The surface covered by this binder was made mostly of loops: a stretch rich in threonine and aspartate, with an alanine and a strand-borne tryptophan nearby. It belonged to a CBM-cenC domain-containing protein from Mesorhizobium sp., and the sequence may represent just one domain. All structures and outcomes here were computed, with no affinity measured.

The target sequence: MRAALRTVLFSRGFGPELITNGTFDTDLTGWTDSDTGTGESTWSAGAMRLVGVDASNRARRSQVKTLVSGRTYRITFDYVASSGAASIAVGTAVGSASMVSISGPLGIGFFVASQTSVTITAMTGSGGGDVTFDNITLKEQL

The starting binder, an antibody Fv: VH: EVQLVQSGAEVKKPGESLKISCKGSGYTFTDYHIHWVRQAPGQRLEWMGSIYAGDGNTAYNQKFKDRFVFSLDTSVSTAYLQISSLKAEDTAVYYCARARRGAFLYWGQGTTVTVSS VL: DIQMTQSPSSVSASVGDRVTITCSASQGDKDNLNWYQQKPGKAPKLLIYHTSNLQSGVPSRFSGSGSGTDFTLTISSLQPEDFATYYCQYFTEGSSTFGGGTKLEIK

Computed backbone of the complex, before any changes:
Amino acid sequence: MRAALRTVLFSRGFGPELITNGTFDTDLTGWTDSDTGTGESTWSAGAMRLVGVDASNRARRSQVKTLVSGRTYRITFDYVASSGAASIAVGTAVGSASMVSISGPLGIGFFVASQTSVTITAMTGSGGGDVTFDNITLKEQL
Amino acid sequence: EVQLVQSGAEVKKPGESLKISCKGSGYTFTDYHIHWVRQAPGQRLEWMGSIYAGDGNTAYNQKFKDRFVFSLDTSVSTAYLQISSLKAEDTAVYYCARARRGAFLYWGQGTTVTVSS
Amino acid sequence: DIQMTQSPSSVSASVGDRVTITCSASQGDKDNLNWYQQKPGKAPKLLIYHTSNLQSGVPSRFSGSGSGTDFTLTISSLQPEDFATYYCQYFTEGSSTFGGGTKLEIK
């Protein structure tokens, strides 16, 4: 235990992984399909692929997490755009970006949870896009 | 390092049942699927299906929807394959596997099952 | 479901030879095609993922390519330890299909 605690302290800054199935190694389990219009969110070769046309035709996938209000969290992800753009939005409901909105290519952002129920949404932008997300993480900053 | 360790070989008679275990270590078990793959003697690999260790959600190859049941005990990081009403054709090596980027990077050592009268 | 046709079913070759194994899928998406090596009594070992990406620790003599629904595994200079059976796999959400296998025998 002491060696494991020291290892955690040397890798400090972040708590355990909070995203359900963020590696997409098999499928999109845990990510609710909230596509609108002709938007299409699919699993593609170990990644989440989002294809959207415009603001009315968005690909969207989401999950709800129970976080601690007032705590700081980090989201990271891999991002590849064939066209257009997409983002990870963090807010109070599907598509809400009230806490943060993060796009590629760097795939990193921080937010303070404003409430305990927090919705993480991957979605295409209002101008559309064909984007893959992989290795989505959510960790508390310690 | 990621490891999958399976239970030992089984010799059974037709009509019996068995339960194969697959214990995962070196990773957070509940973050990943466990896949089951069958290989009868001299035959190709056959994907049987998968179970998500986080919530128990299953997907079965239609060929294996009957008599084959996937389950978990997450308290010991273990997935199970249960086969009921065993038939001689169930004689095979059964593997568990974990995917990485849509490919089976990690495999258990296999469990040999022999069903004979 | 995806159907996979792998050929040849067996091949005999000498150390140093170039060996090519093919796999045809009923639907083609190169990002879903993987190759495995299996030695007798052992679990399969991932060689190549997504048609052409060499798995870490796999010798560079192994390579993969594909066009449309046709995919190829190539061993550029056969070594004695390459005696094995090789499988392609098409991996989609909620489904996976393996090819029939190619037994490689070294003379």
């Amino acid at each position: 235990m002491r060696a494991a605690l020291r290892t955690v302290l040397f890798s400090r800054g972040f708590g355990p992984e909070l995203i359900t199935n963020g590696t997409f190694d098999t499928d999109l389990t845990g990510w609710t399909d909230s596509d609108t219009g002709t938007g299409e969110s699919t699993w593609s070769a170990g990644a989440m692929r989002l294809v959207g046309v415009d603001a009315s035709n968005r690909a969207r996938r989401s999950q709800v997490k129970t976080l601690v209000s007032g705590r700081t969290y980090r989201i990271t992800f891999d991002y590849v755009a064939s066209s257009g753009a997409a983002s990870i939005a963090v807010g109070t409901a599907v598509g809400s970006a009230s806490m943060v909105s993060i796009s590629g290519p760097l795939g990193i952002g921080f937010f303070v949870a404003s409430q305990t129920s927090v919705t993480i949404t991957a979605m295409t932008g209002s101008g559309g896009g064909d984007v893959t997300f992989d290795n989505i993480t959510l960790k508390e900053q310690l | 390092e990621v490891q999958l360790v399976q239970s030992g070989a089984e010799v059974k008679k037709p009509g019996e049942s068995l339960k194969i275990s697959c214990k995962g270590s070196g990773y957070t078990f509940t973050d990943y699927h466990i896949h089951w793959v069958r290989q009868a003697p001299g035959q190709r690999l056959e994907w049987m299906g998968s179970i998500y260790a986080g919530d128990g959600n299953t997907a079965y190859n239609q060929k294996f929807k009957d008599r084959f049941v996937f389950s978990l005990d997450t308290s010991v990081s273990t997935a199970y394959l249960q086969i009921s009403s065993l038939k001689a054709e169930d004689t095979a090596v059964y593997y568990c596997a974990r995917a990485r980027r849509g490919a089976f990077l990690y495999w258990g050592q296999g469990t040999t099952v022999t069903v004979s009268s | 479901d995806i159907q996979m046709t792998q050929s040849p079913s067996s091949v005999s070759a000498s150390v140093g030879d170039r060996v090519t194994i093919t796999c045809s899928a009923s639907q083609g998406d190169k990002d879903n095609l993987n190759w495995y090596q299996q030695k007798p009594g052992k679990a399969p070992k991932l060689l190549i993922y997504h048609t052409s990406n060499l798995q870490s620790g796999v010798p560079s003599r192994f390579s993969g390519s594909g066009s449309g629904t046709d995919f190829t595994l190539t061993i550029s200079s056969l070594q004695p330890e390459d005696f094995a059976t090789y499988y392609c796999q098409y991996f989609t959400e909620g489904s996976s299909t393996f090819g029939g296998g190619t037994k490689l025998e070294i003379k």

Numbering runs sequentially along each chain and follows no antibody scheme. Each variant was built on, and compared with, the best design so far, called the reference.

In the starting model, heavy His33, heavy His35 and light Phe91 gathered around target Thr26. The backbone of heavy Arg101 and Gly102 hydrogen-bonded to target Asp25, while heavy Tyr52 lay against target Thr20 and Asn21. Light Phe91 and Glu93 rested on target Trp43, and light His50 met target Ala45.

The first variant changed heavy Asn57 to His and light Asn32 to Gln, and predicted binding improved. In CDR-H2, the asparagine had only grazed target Thr29, whereas the histidine ring settled against it. In CDR-L1, the longer glutamine brushed target Ser44 as well as Trp43 and Ala45, which the asparagine had already skimmed. Heavy Tyr32 also gained contact with target Thr23. Extra reach may have filled out the edges of the interface, though neither change could be credited alone. Both entered the reference.

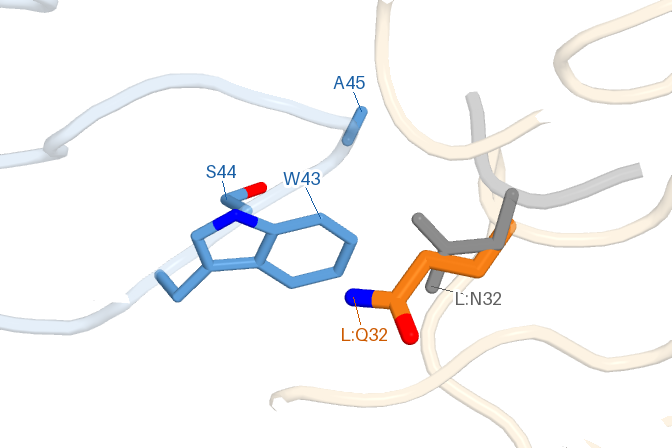
Light Asn32 to Gln beside target Trp43, Ser44 and Ala45, with the old side chain gray, the new one orange and target residues blue. Dashes in these pictures mark polar contacts in a single prediction; some don't hold up in repeat predictions, and the text doesn't count them.

With light Phe91 changed to Lys, predicted affinity fell sharply. This CDR-L3 phenylalanine had lain against both target Thr26 and Trp43. Lysine kept the tryptophan contact but exchanged packing on Thr26 for a hydrogen bond to its backbone. A flexible, charged chain was probably a poor substitute for a flat ring between these residues. The phenylalanine stayed.

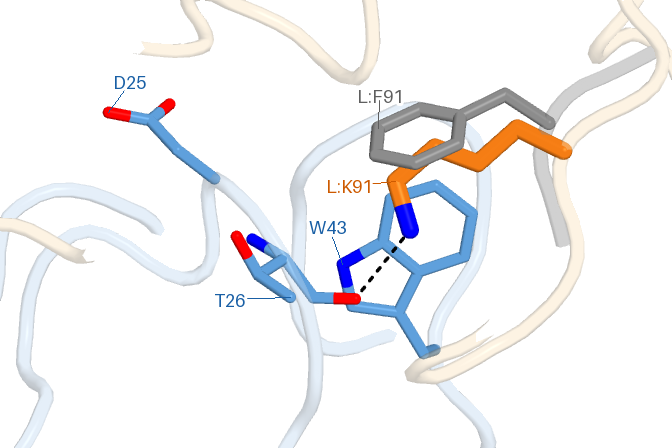
Light Phe91 to Lys, with target Asp25, Thr26 and Trp43.

Changing heavy Tyr32 to Phe and light Gly94 to Arg was expected to leave a much weaker binder. Either ring in CDR-H1 rested on target Thr23. In CDR-L3, however, the glycine had formed a backbone-to-backbone hydrogen bond with target Thr26, and arginine made no lasting contact. Glycine allows backbone shapes that other residues resist, making its loss the likelier cause, although the two changes were not separated. Neither was kept.

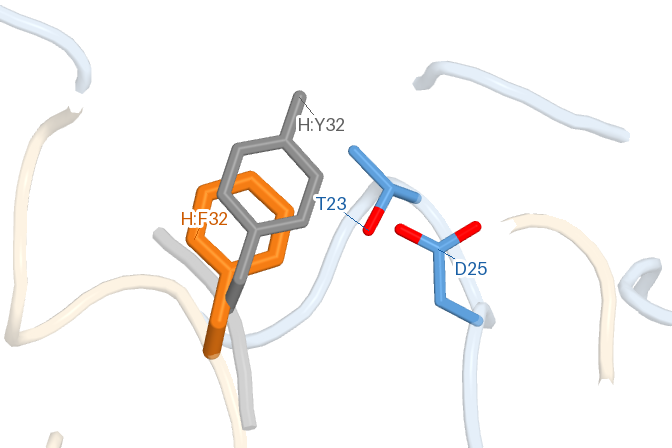
Heavy Tyr32 to Phe, with target Thr23 and Asp25.

For heavy His33 to Trp, the modelled interaction lost much of its strength. The CDR-H1 histidine had sat against target Thr26; with tryptophan, the binder could not be placed reliably on the target. There were thus no new contacts to read, but the double ring may have been too large for this central position. The histidine remained.

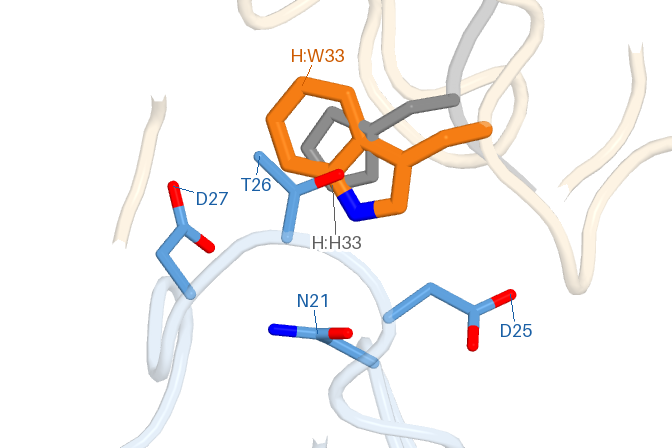
Heavy His33 to Trp, with target Asn21, Asp25, Thr26 and Asp27.

Light Phe91 to Trp was predicted to be strongly affinity-reducing. Where phenylalanine had fitted against target Thr26 and Trp43, the larger ring gave no dependable binding arrangement, and it was rejected. Together with the lysine result, this suggested that the site needed a nonpolar group of a particular size, and that being aromatic was not enough.

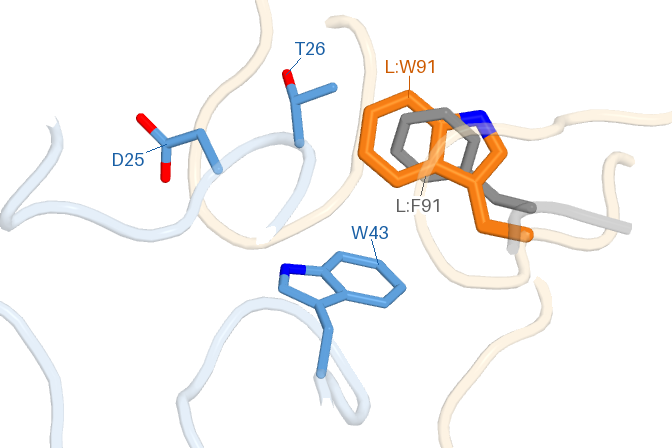
Light Phe91 to Trp, with target Asp25, Thr26 and Trp43.

After heavy Arg101 was changed to Gln, predicted binding was about the same. This CDR-H3 residue hydrogen-bonded to target Asp25 through its backbone, and glutamine did likewise. The positive charge therefore seemed dispensable here. With no clear gain, the reference kept arginine.

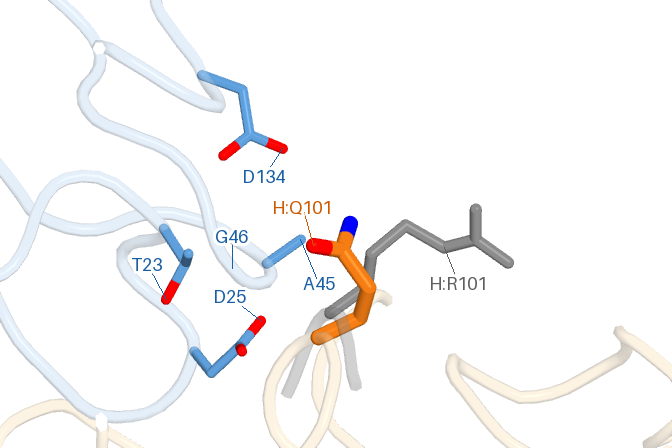
Heavy Arg101 to Gln, with target Asp25, Ala45 and Asp134 among the residues shown.

With heavy Arg101 changed to Tyr, computed affinity went down steeply. In place of the backbone bond to target Asp25, there was no trustworthy model of the complex. A backbone contact can still depend on its side chain finding room: flexible arginine and glutamine could perhaps bend aside where a rigid ring could not. Arginine again stayed.

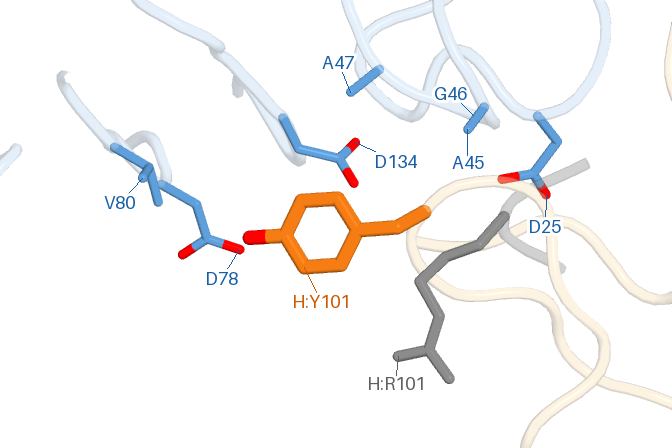
Heavy Arg101 to Tyr, with target Asp25, Ala45, Gly46 and Asp134 among the residues shown.

Changing heavy Arg100 to Tyr was expected to make a stronger binder. This CDR-H3 arginine had formed a salt bridge with target Asp25, which tyrosine only brushed, so the contacts did not explain the gain. Salt bridges must repay the cost of stripping water from two charges, and this one may have been worth little. Tyrosine was carried forward.

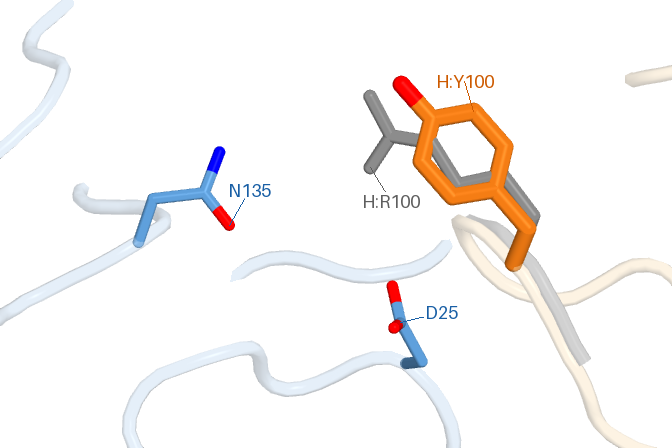
Heavy Arg100 to Tyr, with target Asp25 and Asn135.

The variant combining light Phe91 to Lys with light Thr92 to Ser interacted far more weakly than the reference in the prediction. Lysine retained only the contact with target Trp43. Next door, threonine had skimmed that tryptophan, and serine skimmed both it and target Thr26. Heavy Arg101 and Gly102 lost their backbone bonds to target Asp25, while heavy His33 gained hydrogen bonds to that aspartate and heavy Asp31 gained one to target Thr23. The new bonds evidently did not compensate. Lysine had already fared badly alone and was the likely cause; both changes were dropped.

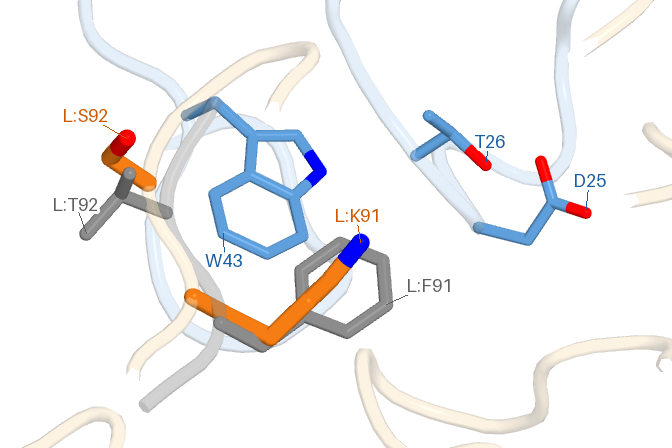
Light Phe91 to Lys and light Thr92 to Ser, with target Asp25, Thr26 and Trp43.

Heavy Tyr52 to Phe came out as affinity-reducing in the calculation. The CDR-H2 tyrosine had covered target Thr20 and Asn21 and hydrogen-bonded to the Asn21 backbone. Phenylalanine, lacking only the hydroxyl, held on to Thr20 alone. The hydroxyl apparently secured the ring against Asn21, and tyrosine was retained.

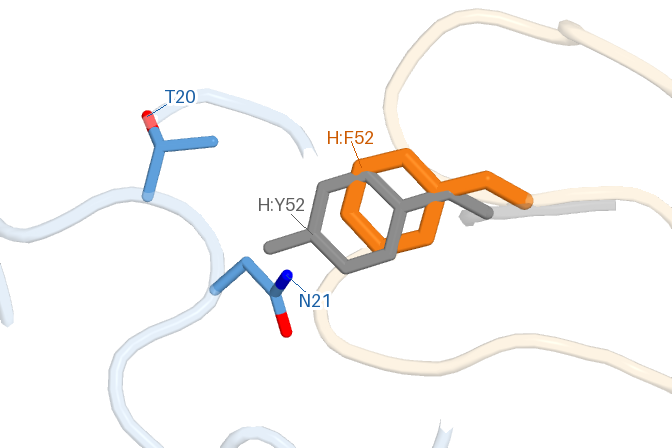
Heavy Tyr52 to Phe, with target Thr20 and Asn21.

Predicted binding after heavy Gly102 to Thr was greatly reduced. The CDR-H3 glycine had joined backbone to backbone with target Asp25, and the threonine variant could not be positioned with any certainty. So close an approach probably left no room for a branched side chain, or required a turn suited to glycine. The reference was unchanged.

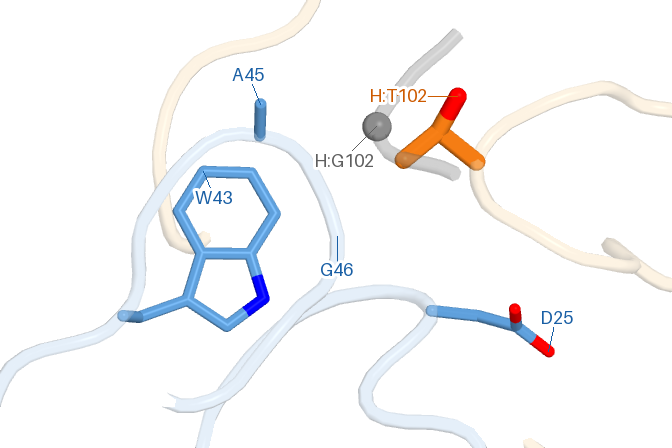
Heavy Gly102 to Thr, with target Asp25, Trp43, Ala45 and Gly46.

With heavy Tyr52 changed to Ile, expected affinity dropped a long way. Tyrosine's hold on target Thr20 and Asn21 gave way to an uncertain placement of the whole binder. Isoleucine lacked both ring and hydroxyl, and its larger penalty compared with phenylalanine suggested that each mattered. Tyrosine stayed.

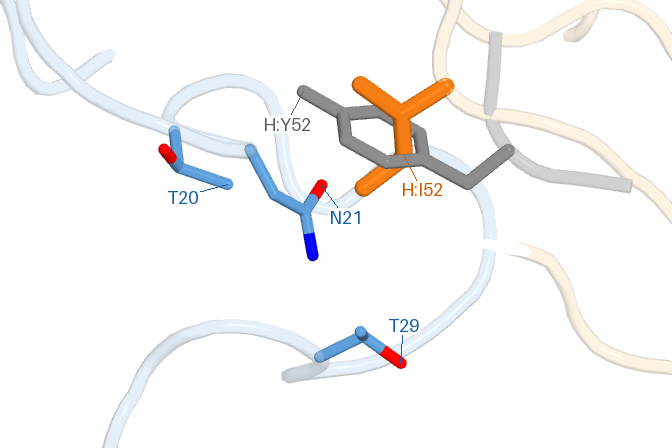
Heavy Tyr52 to Ile, with target Thr20, Asn21 and Thr29.

Changing light Asn53 to Thr and light Thr92 to Ser was predicted to leave a roughly equal binder. Position 53, in CDR-L2, had no persistent target contact in either form, and position 92 merely grazed target Trp43 before and after. Light Gln32 drew closer to target Ala45 without evident benefit. These peripheral positions seemed to tolerate small polar exchanges, and neither change was adopted.

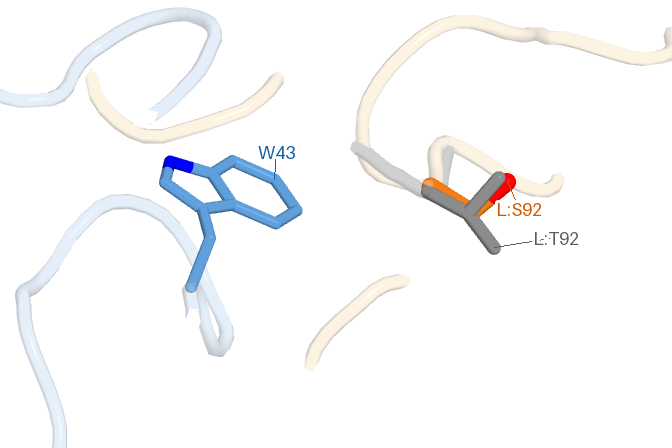
Light Thr92 to Ser, with target Trp43.

With heavy Asp31 to Leu and light Thr92 to Ser, the modelled interaction gained strength over the reference. The CDR-H1 aspartate had lightly touched target Glu17 and Thr23, whereas leucine lay against Glu17. This removed a negative charge near another and offered a nonpolar surface to the glutamate's carbon chain. Serine added a faint touch on target Thr26 to the one on Trp43. Its earlier neutral pairing made leucine the more plausible contributor, but leucine was never tried alone. Both were kept.

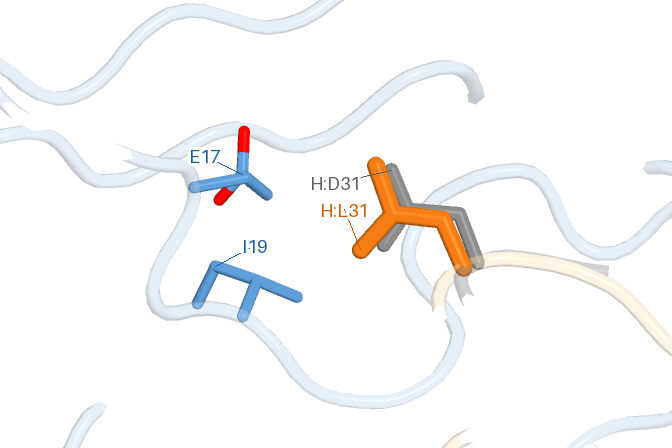
Heavy Asp31 to Leu, with target Glu17 and Ile19.

That variant was the best overall, with a confidently modelled interface and far better predicted binding than the start. It carried heavy Leu31, His57 and Tyr100, and light Gln32 and Ser92.

The final sequence: VH: EVQLVQSGAEVKKPGESLKISCKGSGYTFTLYHIHWVRQAPGQRLEWMGSIYAGDGHTAYNQKFKDRFVFSLDTSVSTAYLQISSLKAEDTAVYYCARAYRGAFLYWGQGTTVTVSS VL: DIQMTQSPSSVSASVGDRVTITCSASQGDKDQLNWYQQKPGKAPKLLIYHTSNLQSGVPSRFSGSGSGTDFTLTISSLQPEDFATYYCQYFSEGSSTFGGGTKLEIK

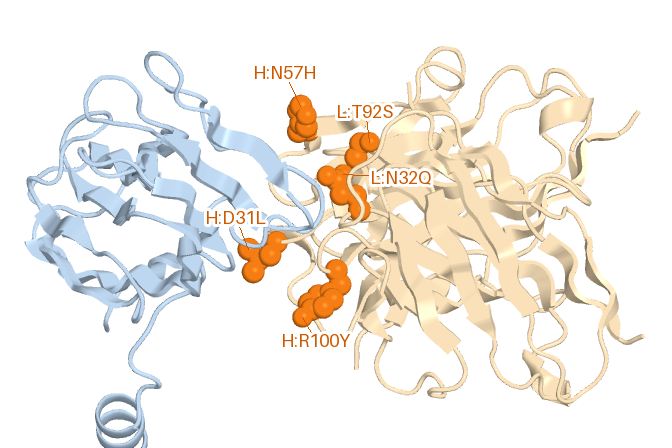
The final complex, with the target pale blue, the binder pale orange and side chains that differ from the start as orange spheres.

Taken together, the predictions favored preserving a close fit around target Asp25, Thr26 and Trp43. Heavy His33 and His35 supplied compact, hydrogen-bonding rings at Thr26, light Phe91 spanned Thr26 and Trp43, and light Glu93 met target Asp27, Leu28 and Trp43. Glycine suited the backbone bonds made by heavy 102 and probably light 94. Target Thr20 and Asn21 called for both the ring and the hydroxyl of heavy Tyr52. Heavy 101 accepted a flexible polar side chain, with arginine also forming a salt bridge to target Asp134 in the final model, while heavy 100 did better with tyrosine than with arginine.

At the edges, the models favored leucine by target Glu17, histidine by Thr29 and glutamine by Ala45, though each arrived with another change. They disfavored tryptophan at heavy 33 or light 91, lysine at light 91, tyrosine at heavy 101, and side chains added at either glycine.